# Side-chain edits in a minibinder against an antirestriction protein

The site on this antirestriction protein from Enterobacteriaceae posed a problem of mixed chemistry. Its largely helical surface placed aliphatic and aromatic side chains beside charged and polar ones, so a binder had to cover nonpolar patches without leaving buried polar groups unpaired. Every structure described here came from a model, and each effect on binding was computed from those structures rather than measured.

Target sequence: MTTSSHNSTTPSVSVTTASGNNQSQLVATPVPDEQRISFWPQHFGLIPQWVTLEPRVFGWMDRLCEDYCGGIWNLYTLNNGGAFIAPEPDDDDDETWVLFNAMNGNRAEMSPEAAGIAACLMTYSHHACRTECYAMTVHYYRLRDYALQHPECSAIMRIID

Starting binder, 63 residues: LSRYLEWREALDELLRVVEVQGDAISDEAMDAEIRRASARLGPPEFYDYAKELVELLRAERRQ

The predicted pose of the binder on its target:
């Protein structure tokens, strides 16, 4: 009878592969209530058709997440110059949502905040393709760098793959 | 927070008009709807935001 032993060797590669990115720790800062209306024009205002970004994020959330039923979203800036939005957690609990991307067949469970990041990444990448705008592509990569450091990175990356 | 939600709800109402009526609503009538929502909310930046979004979505439906 062969003895089972747990040899846990996990090769993990913690490499930030980014051209021109010098930040090793990315921090998301909530946007104050009085600045929420100006969020999109302030951070995305040079991008063609930027006014469509918020409705498209909500549309991606509806598409990816059956459990999503609306609610309050928080707005964030990143210390690398990125910006994103994500649903406010209900409280301090461990709520998770199931996301499914029909385009790649992948399923993942994640917090509402991580789901918001995934929806923004889908929105930003599609908008960058639609507009061929470099500034939109930069926002995509800035948020992607944050997602790579996020505790739920594996789930987010699986959905947006 | 409640100001942002009122902004969001006003915008969603306008987007429903665009979806339901499409080209049946005239540009002038659509603009009047946007101005009415903007006046109710107060801040003038709502009008510019909503007008651009509505114009883009109406143009996109043609394509």

Each variant was made from the best design so far, called the parent sequence, and compared with it. Edited positions always belong to the binder, and target residues are marked as such.

## Glu33Arg + Glu52Gln

Glu33, in binder helix 2, had no lasting contact with the target, while Glu52 in helix 3 rested against target Val51. With arginine and glutamine in their places, the predicted effect was neutral, and the starting design remained the parent sequence. Arg33 also found no steady partner, and Gln52 still met target Val51. That contact probably relied on the methylene groups common to glutamate and glutamine.

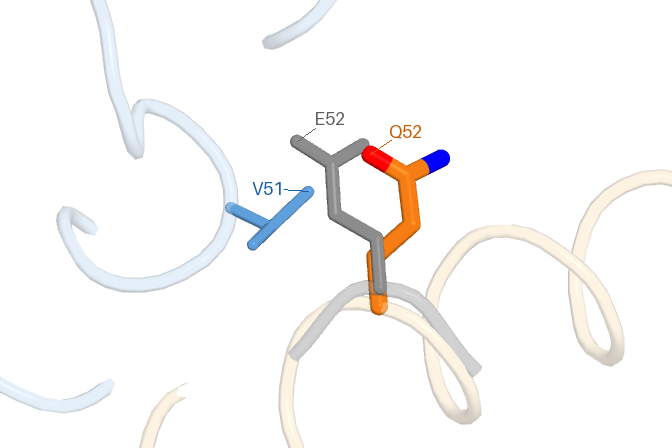
Glu52Gln is shown beside target Val51, with the old side chain gray, the new one orange and the target blue. Each close-up shows one of several predicted models, with close polar atoms joined by dashes; a bond that most other predictions lack is treated as absent in the text.

## Leu1Gly + Leu53Ala

Leu1 made a backbone hydrogen bond to target Asp33, and Leu53 in helix 3 lay across target Val51, Thr52 and Pro55. The variant that shortened both was predicted to bind far worse and was dropped. It could not be placed reliably on the target. Loss of the nonpolar bulk of Leu53 was a plausible cause, since glycine retains a backbone for hydrogen bonding, but the edits were not separated.

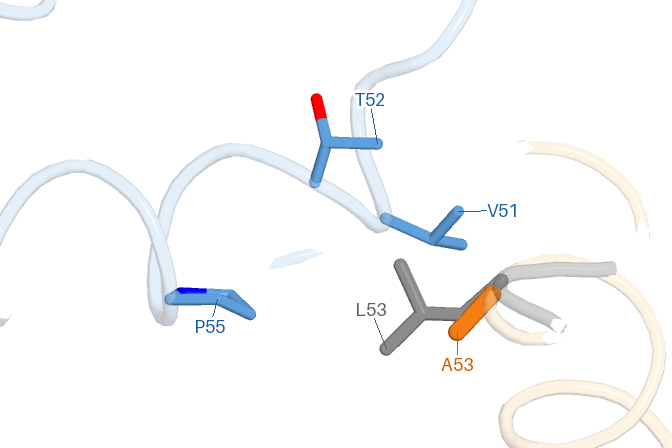
Leu53Ala is laid onto the parent's pose, near target Val51, Thr52 and Pro55.

## Tyr4Gln

Tyr4, in helix 1, leaned on target Arg36 and Leu75 and hydrogen bonded to target Glu54. Exchanging it for glutamine had a negative predicted effect, so tyrosine stayed. The bound arrangement became uncertain. Glutamine can form hydrogen bonds but is shorter and has no aromatic face, so it probably could not combine packing and polar contact as tyrosine had.

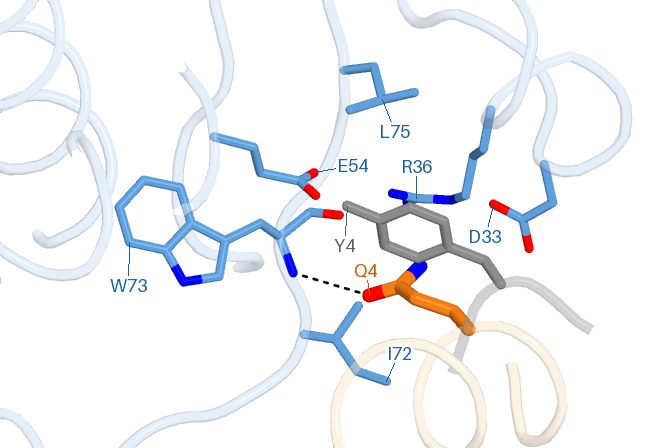
Tyr4Gln is shown among target Asp33, Arg36, Glu54, Ile72, Trp73 and Leu75.

## Trp7Arg + Tyr49Val

Trp7 in helix 1 covered target Ile37, and Tyr49 in helix 3 sat against target Trp50 and Val51. Changing them to arginine and valine gave a strongly negative predicted effect, and neither edit was kept. No dependable complex emerged. Removing both rings likely left nonpolar target surface poorly covered, although the share of each edit was unknown.

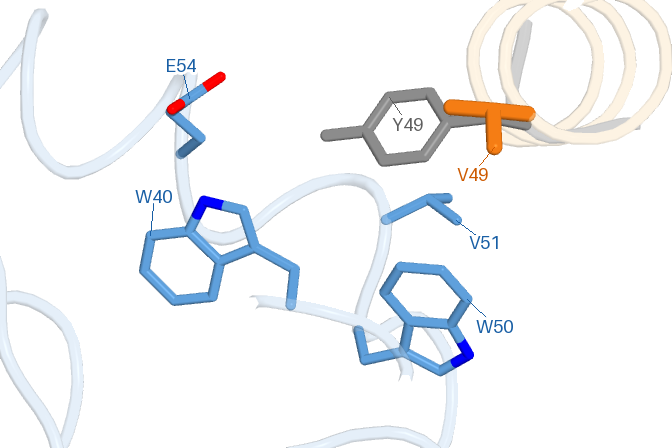
Tyr49Val is overlaid on the parent's pose, with target Trp40, Trp50, Val51 and Glu54.

## Arg8Tyr + Glu60Trp

Arg8 in helix 1 formed a salt bridge with target Glu54 and touched target Phe58, while Glu60 in helix 3 paired with target Arg56. With aromatic residues at both positions, the variant was predicted to bind much worse and was set aside. Its placement was unresolved. Neither ring carries a charge, so the loss of ion pairing offered a likely explanation, perhaps compounded by bulk.

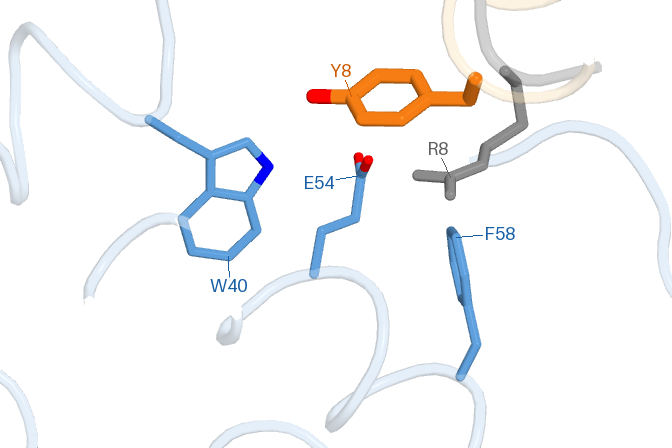
Arg8Tyr is laid onto the parent's pose, beside target Trp40, Glu54 and Phe58.

## Tyr49Leu + Leu53Ser

These edits altered neighboring turns of helix 3, where Tyr49 met target Trp50 and Val51, and Leu53 met target Val51, Thr52 and Pro55. Predicted binding was far worse, and the parent sequence stood. Modelling gave no trustworthy orientation. A small polar serine seemed ill suited to a largely nonpolar patch, but this pair alone could not assign the loss.

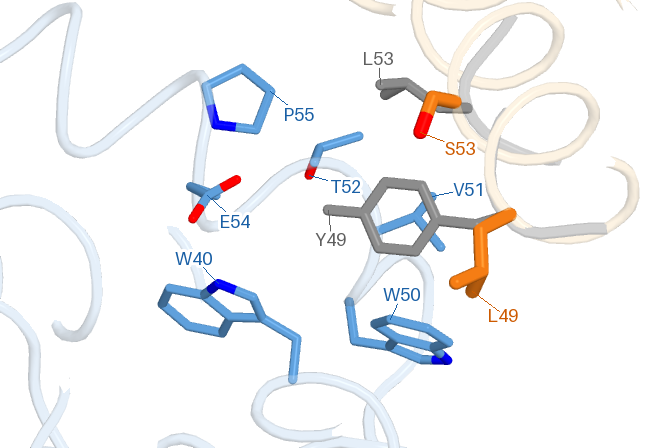
Tyr49Leu + Leu53Ser is overlaid on the parent's pose, with target residues including Trp50, Val51, Thr52 and Pro55.

## Arg8Tyr + Glu52Gly

Tyrosine again replaced Arg8, the partner of target Glu54 and Phe58, while glycine replaced Glu52, which touched target Val51. The predicted effect was large and negative, and the variant was discarded. Its contacts could not be assigned with confidence. Both variants containing Arg8Tyr had fared badly, which cast suspicion on that edit, although glycine could also have weakened helix 3.

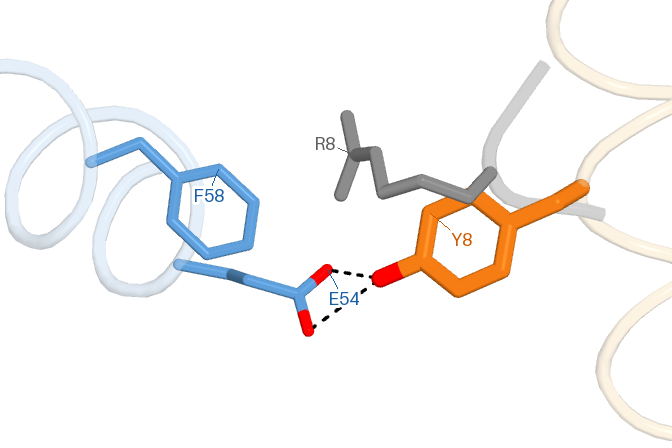
Arg8Tyr is shown with target Glu54 and Phe58.

## Leu56Ile

Binder Leu56, in helix 3, rested on target Gln49 and Thr52. With its isomer isoleucine there, the variant was predicted to bind far better and became the parent sequence. Ile56 touched the same residues, so its partners did not explain the gain. Branching closer to the backbone may have given a snugger fit.

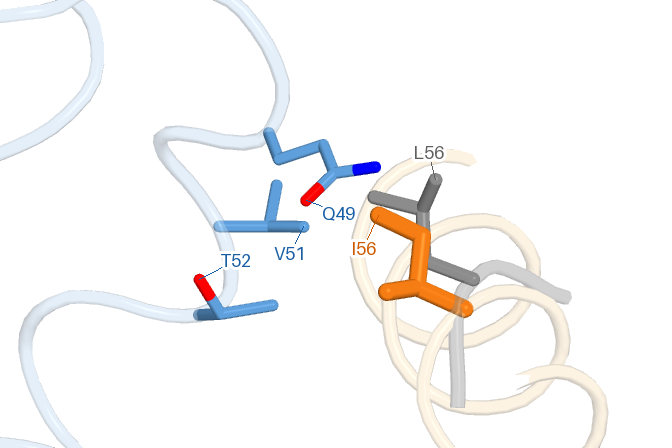
Leu56Ile is shown against target Gln49, Val51 and Thr52.

## Leu11Arg + Leu15Ile

In helix 1, Leu11 had no steady target contact, and Leu15 touched target Pro55. Substituting arginine and isoleucine had a strongly positive predicted effect, and both joined Leu56Ile in the parent sequence. Arg11 lay along target Glu54 and Pro55 and formed a salt bridge with that glutamate. Ile15 kept the proline contact, and binder Arg3 now reached target Ile37. Arginine plausibly suited this spot by offering both a hydrocarbon stem and a charged tip, though Ile15 may also have contributed.

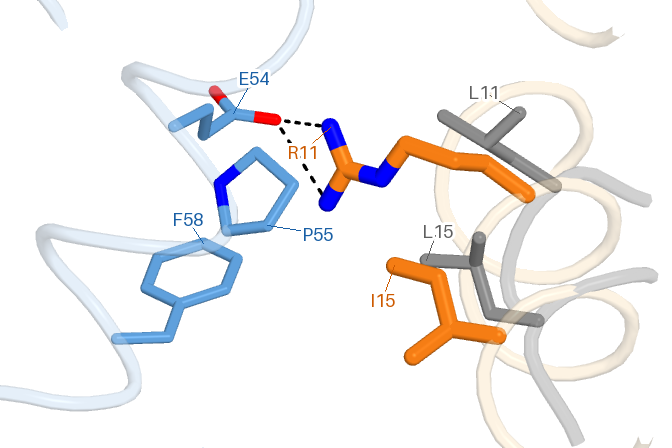
Leu11Arg + Leu15Ile is shown with target Glu54, Pro55 and Phe58.

## Trp7Phe

Trp7, which covered target Ile37, was changed to the smaller phenylalanine. Predicted binding was about the same, and tryptophan was retained. Phe7 met the same isoleucine, suggesting that a plain aromatic ring supplied enough surface and that the indole nitrogen was dispensable.

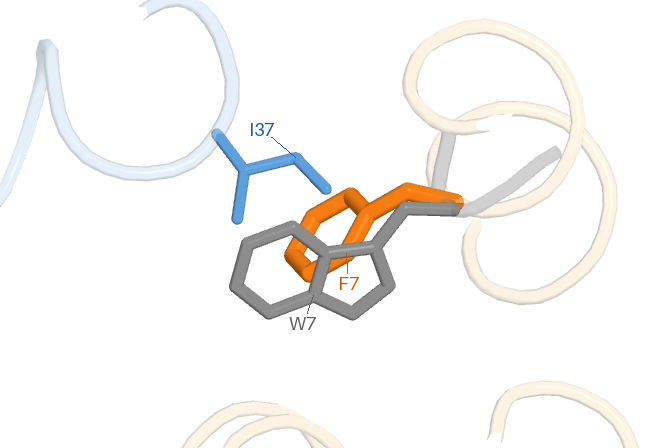
Trp7Phe is shown next to target Ile37.

## Arg11Ala + Glu52Gln

Alanine replaced Arg11, which engaged target Glu54 and Pro55, and glutamine replaced Glu52 beside target Val51. This variant was predicted to bind worse and was not carried forward. Ala11 had no lasting target contact, whereas Gln52 preserved the packing on valine. Because Glu52Gln had earlier been part of a neutral pair, truncating Arg11 was the likelier cause.

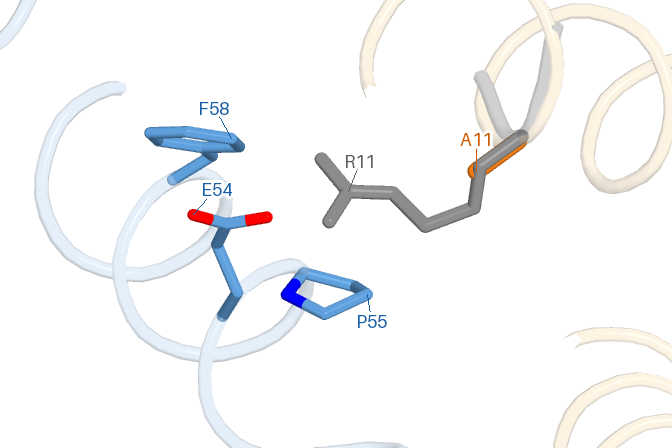
Arg11Ala is shown near target Glu54, Pro55 and Phe58.

## Ile56Val + Glu60Asp

Binder Ile56 contacted target Gln49 and Thr52, and Glu60 paired with target Arg56. Shortening each by one carbon had a negative predicted effect, so the longer residues stayed. Val56 and Asp60 kept the same partners, including the salt bridge. Elsewhere, binder Leu1 gained contact with target Arg36, and Tyr4 lost contact with target Leu75. The shorter side chains may have shifted how the binder sat, but neither could be singled out.

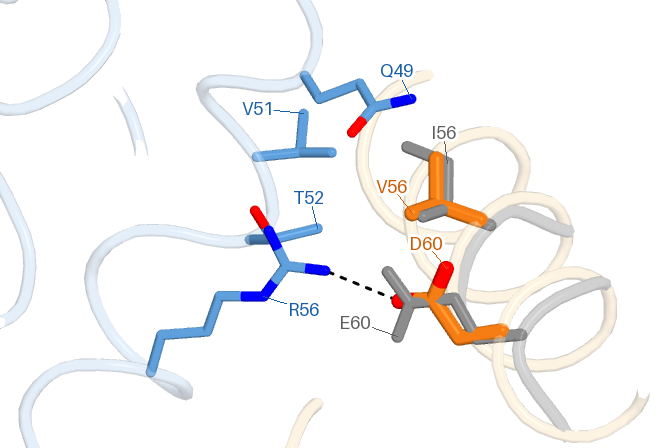
Ile56Val + Glu60Asp is shown with target Gln49, Val51, Thr52 and Arg56.

## Arg11Tyr + Tyr49His

Arg11 spanned target Glu54 and Pro55. Tyr49 lay against target Trp50 and Val51 and, in this parent, hydrogen bonded to the backbone of that valine. With tyrosine at 11 and histidine at 49, predicted binding was much worse, and the pair was rejected. Tyr11 made no steady contact, while His49 kept the packing but lacked the hydrogen bond. Disengagement at position 11 probably mattered, and the smaller, more polar histidine may have added to the loss.

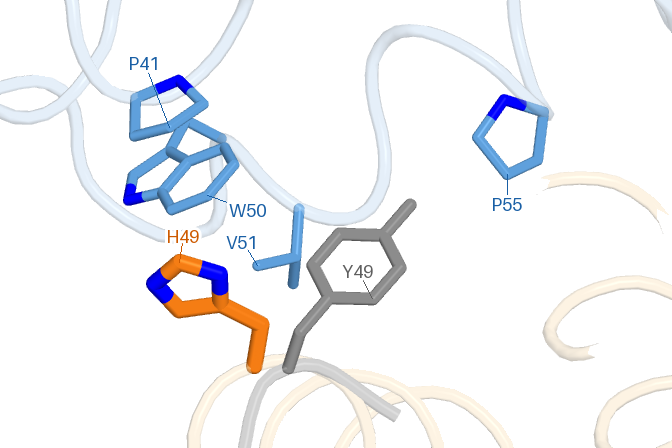
Tyr49His is shown among target Pro41, Trp50, Val51 and Pro55.

## Arg11Lys + Glu52Arg

Lysine took the place of Arg11 at target Glu54 and Pro55, and arginine reversed the charge of Glu52 at target Val51. The predicted effect was strongly negative, leaving the parent sequence unchanged. Lys11 retained the salt bridge but not the packing, and Arg52 still touched the valine. Positive charge alone may have been insufficient at position 11, or the charge reversal may have carried its own cost.

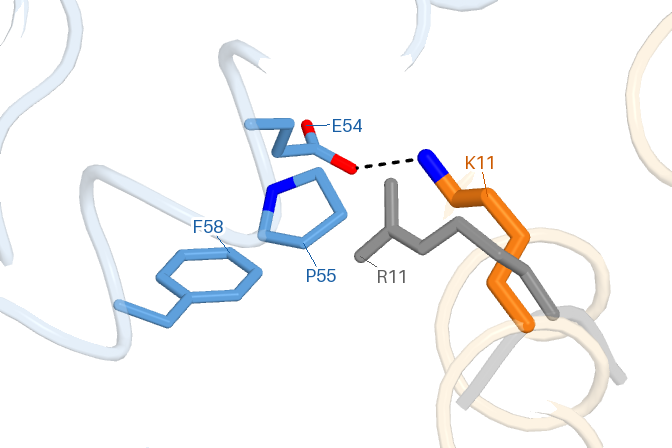
Arg11Lys is shown beside target Glu54, Pro55 and Phe58.

## Arg3Ala + Arg11Gln

Two arginines of helix 1 were replaced: Arg3, on target Ile37, and Arg11, on target Glu54 and Pro55. The variant was predicted to bind about as well as the parent sequence, which was kept. Ala3 still touched the isoleucine, and Gln11 hydrogen bonded to the glutamate while resting on the proline. Binder Phe46 gained contact with target Ile37, and Tyr49 reached target Pro41 but lost its hydrogen bond to the target backbone. Glutamine's mix of polar and nonpolar contact may have stood in for arginine, although a benefit from Ala3 could have masked a cost.

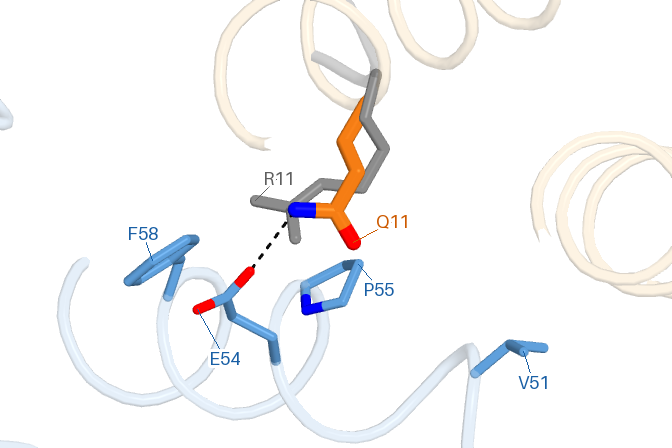
Arg11Gln is shown with target Val51, Glu54, Pro55 and Phe58.

## Arg3Ala + Pro43Arg

Alanine again replaced Arg3 at target Ile37, and arginine replaced Pro43, a loop residue with no steady target contact. The predicted effect was positive, and this variant became the parent sequence. Arg43 now lay against target Ile37, which Ala3 only grazed, and Tyr49 lost its hydrogen bond to the backbone of target Val51. The gain could have come from the new loop contact, the removal of proline or the smaller residue at position 3.

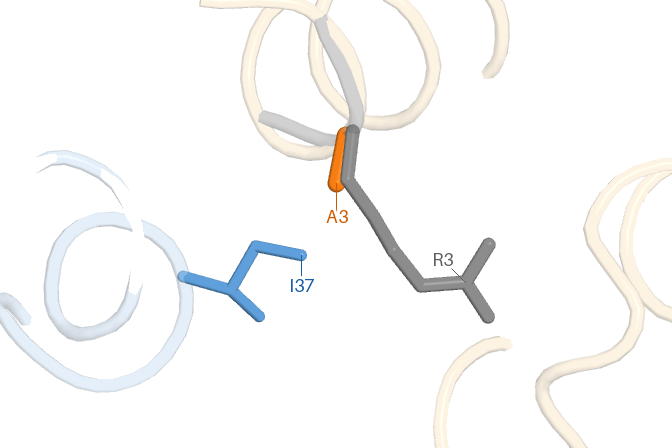
Arg3Ala is shown near target Ile37.

## Tyr49Leu

Tyr49, which sat against target Trp50 and Val51, was changed to leucine on its own. The predicted effect was negligible, so tyrosine remained. Leu49 held both contacts, and binder Tyr4 additionally touched target Ile37. A sizeable nonpolar side chain therefore seemed sufficient. This pointed to serine as the main liability in Tyr49Leu + Leu53Ser, though that variant had a different parent.

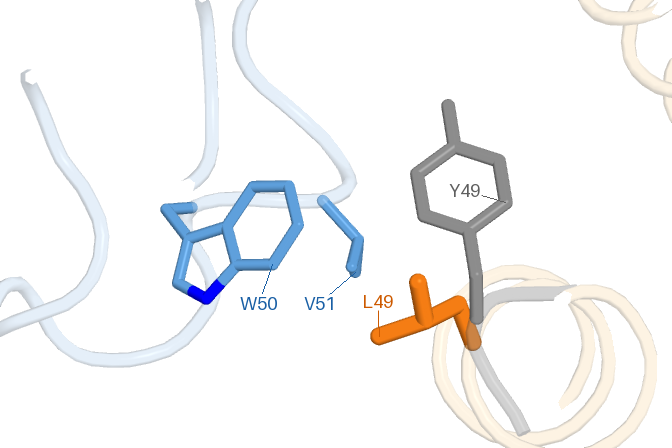
Tyr49Leu is shown against target Trp50 and Val51.

## Arg43Gln + Glu52Gln

Glutamine replaced both Arg43, on target Ile37, and Glu52, on target Val51. Predicted binding hardly changed, and the edits were not adopted. Gln43 only brushed the isoleucine, while Gln52 kept its contact. Binder Leu1 and Tyr4 gained packing against target Asp33 and Ile37, respectively, and Tyr49 regained its hydrogen bond to the target backbone. The Arg43 contact thus appeared replaceable, possibly because these other contacts compensated.

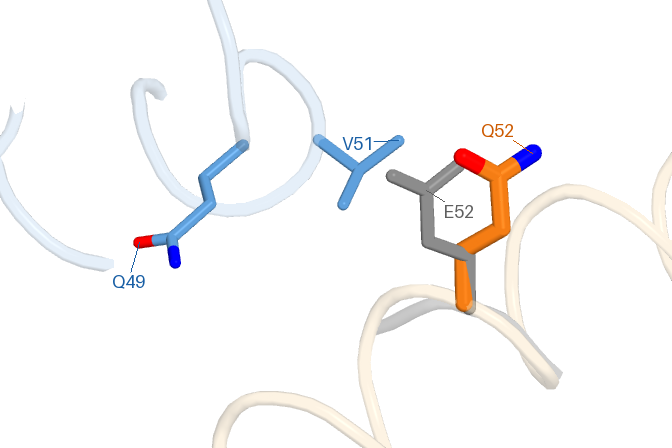
Glu52Gln is shown with target Gln49 and Val51.

## Arg3Ala + Leu11Arg + Leu15Ile + Pro43Arg + Leu56Ile

The best design overall carried these five edits. It was predicted to bind far better than the start, and its interface was modelled with confidence. Although never changed in this lineage, Arg8 no longer formed its starting salt bridge. It touched target Phe58 and hydrogen bonded to the backbone of target Gly71, while Tyr4 and Arg11 engaged target Glu54.

Final sequence: LSAYLEWREARDELIRVVEVQGDAISDEAMDAEIRRASARLGRPEFYDYAKELVEILRAERRQ

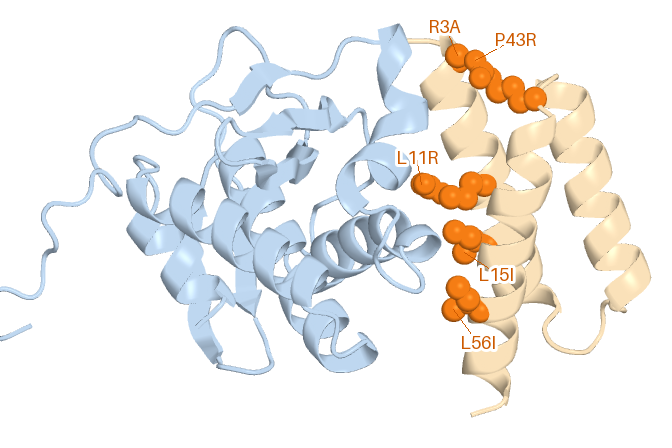
The whole final complex is shown with the target pale blue, the binder pale orange and the side chains that differ from the start as orange spheres.

## What the predictions favored

Binder helices 1 and 3 carried most of the interface. On helix 1, the predictions favored tyrosine at position 4, combining ring packing with a hydrogen bond to target Glu54, and either tryptophan or phenylalanine at 7 over target Ile37. They supported keeping Arg8 by target Phe58 and placing a side chain at 11 that both bonded to target Glu54 and covered target Pro55. Arginine did this, as did glutamine in one paired edit, with aliphatic Ile15 alongside.

On helix 3, they favored substantial nonpolar surface against the target stretch from Gln49 to Thr52: tyrosine or leucine at 49, leucine at 53 and isoleucine at 56, the only gain traced to a single edit. Glu60 supplied the countercharge to target Arg56. Position 52 accepted glutamate or glutamine, and loop position 43 accepted arginine or glutamine in the presence of Ala3.

The predictions argued against glutamine at 4. With less certainty, because the edits came in pairs, they also disfavored small residues at 53, aromatics at 8 or 60, alanine, tyrosine or lysine at 11, glycine or arginine at 52, arginine at 7, valine or histidine at 49, and shortening 56 and 60 together.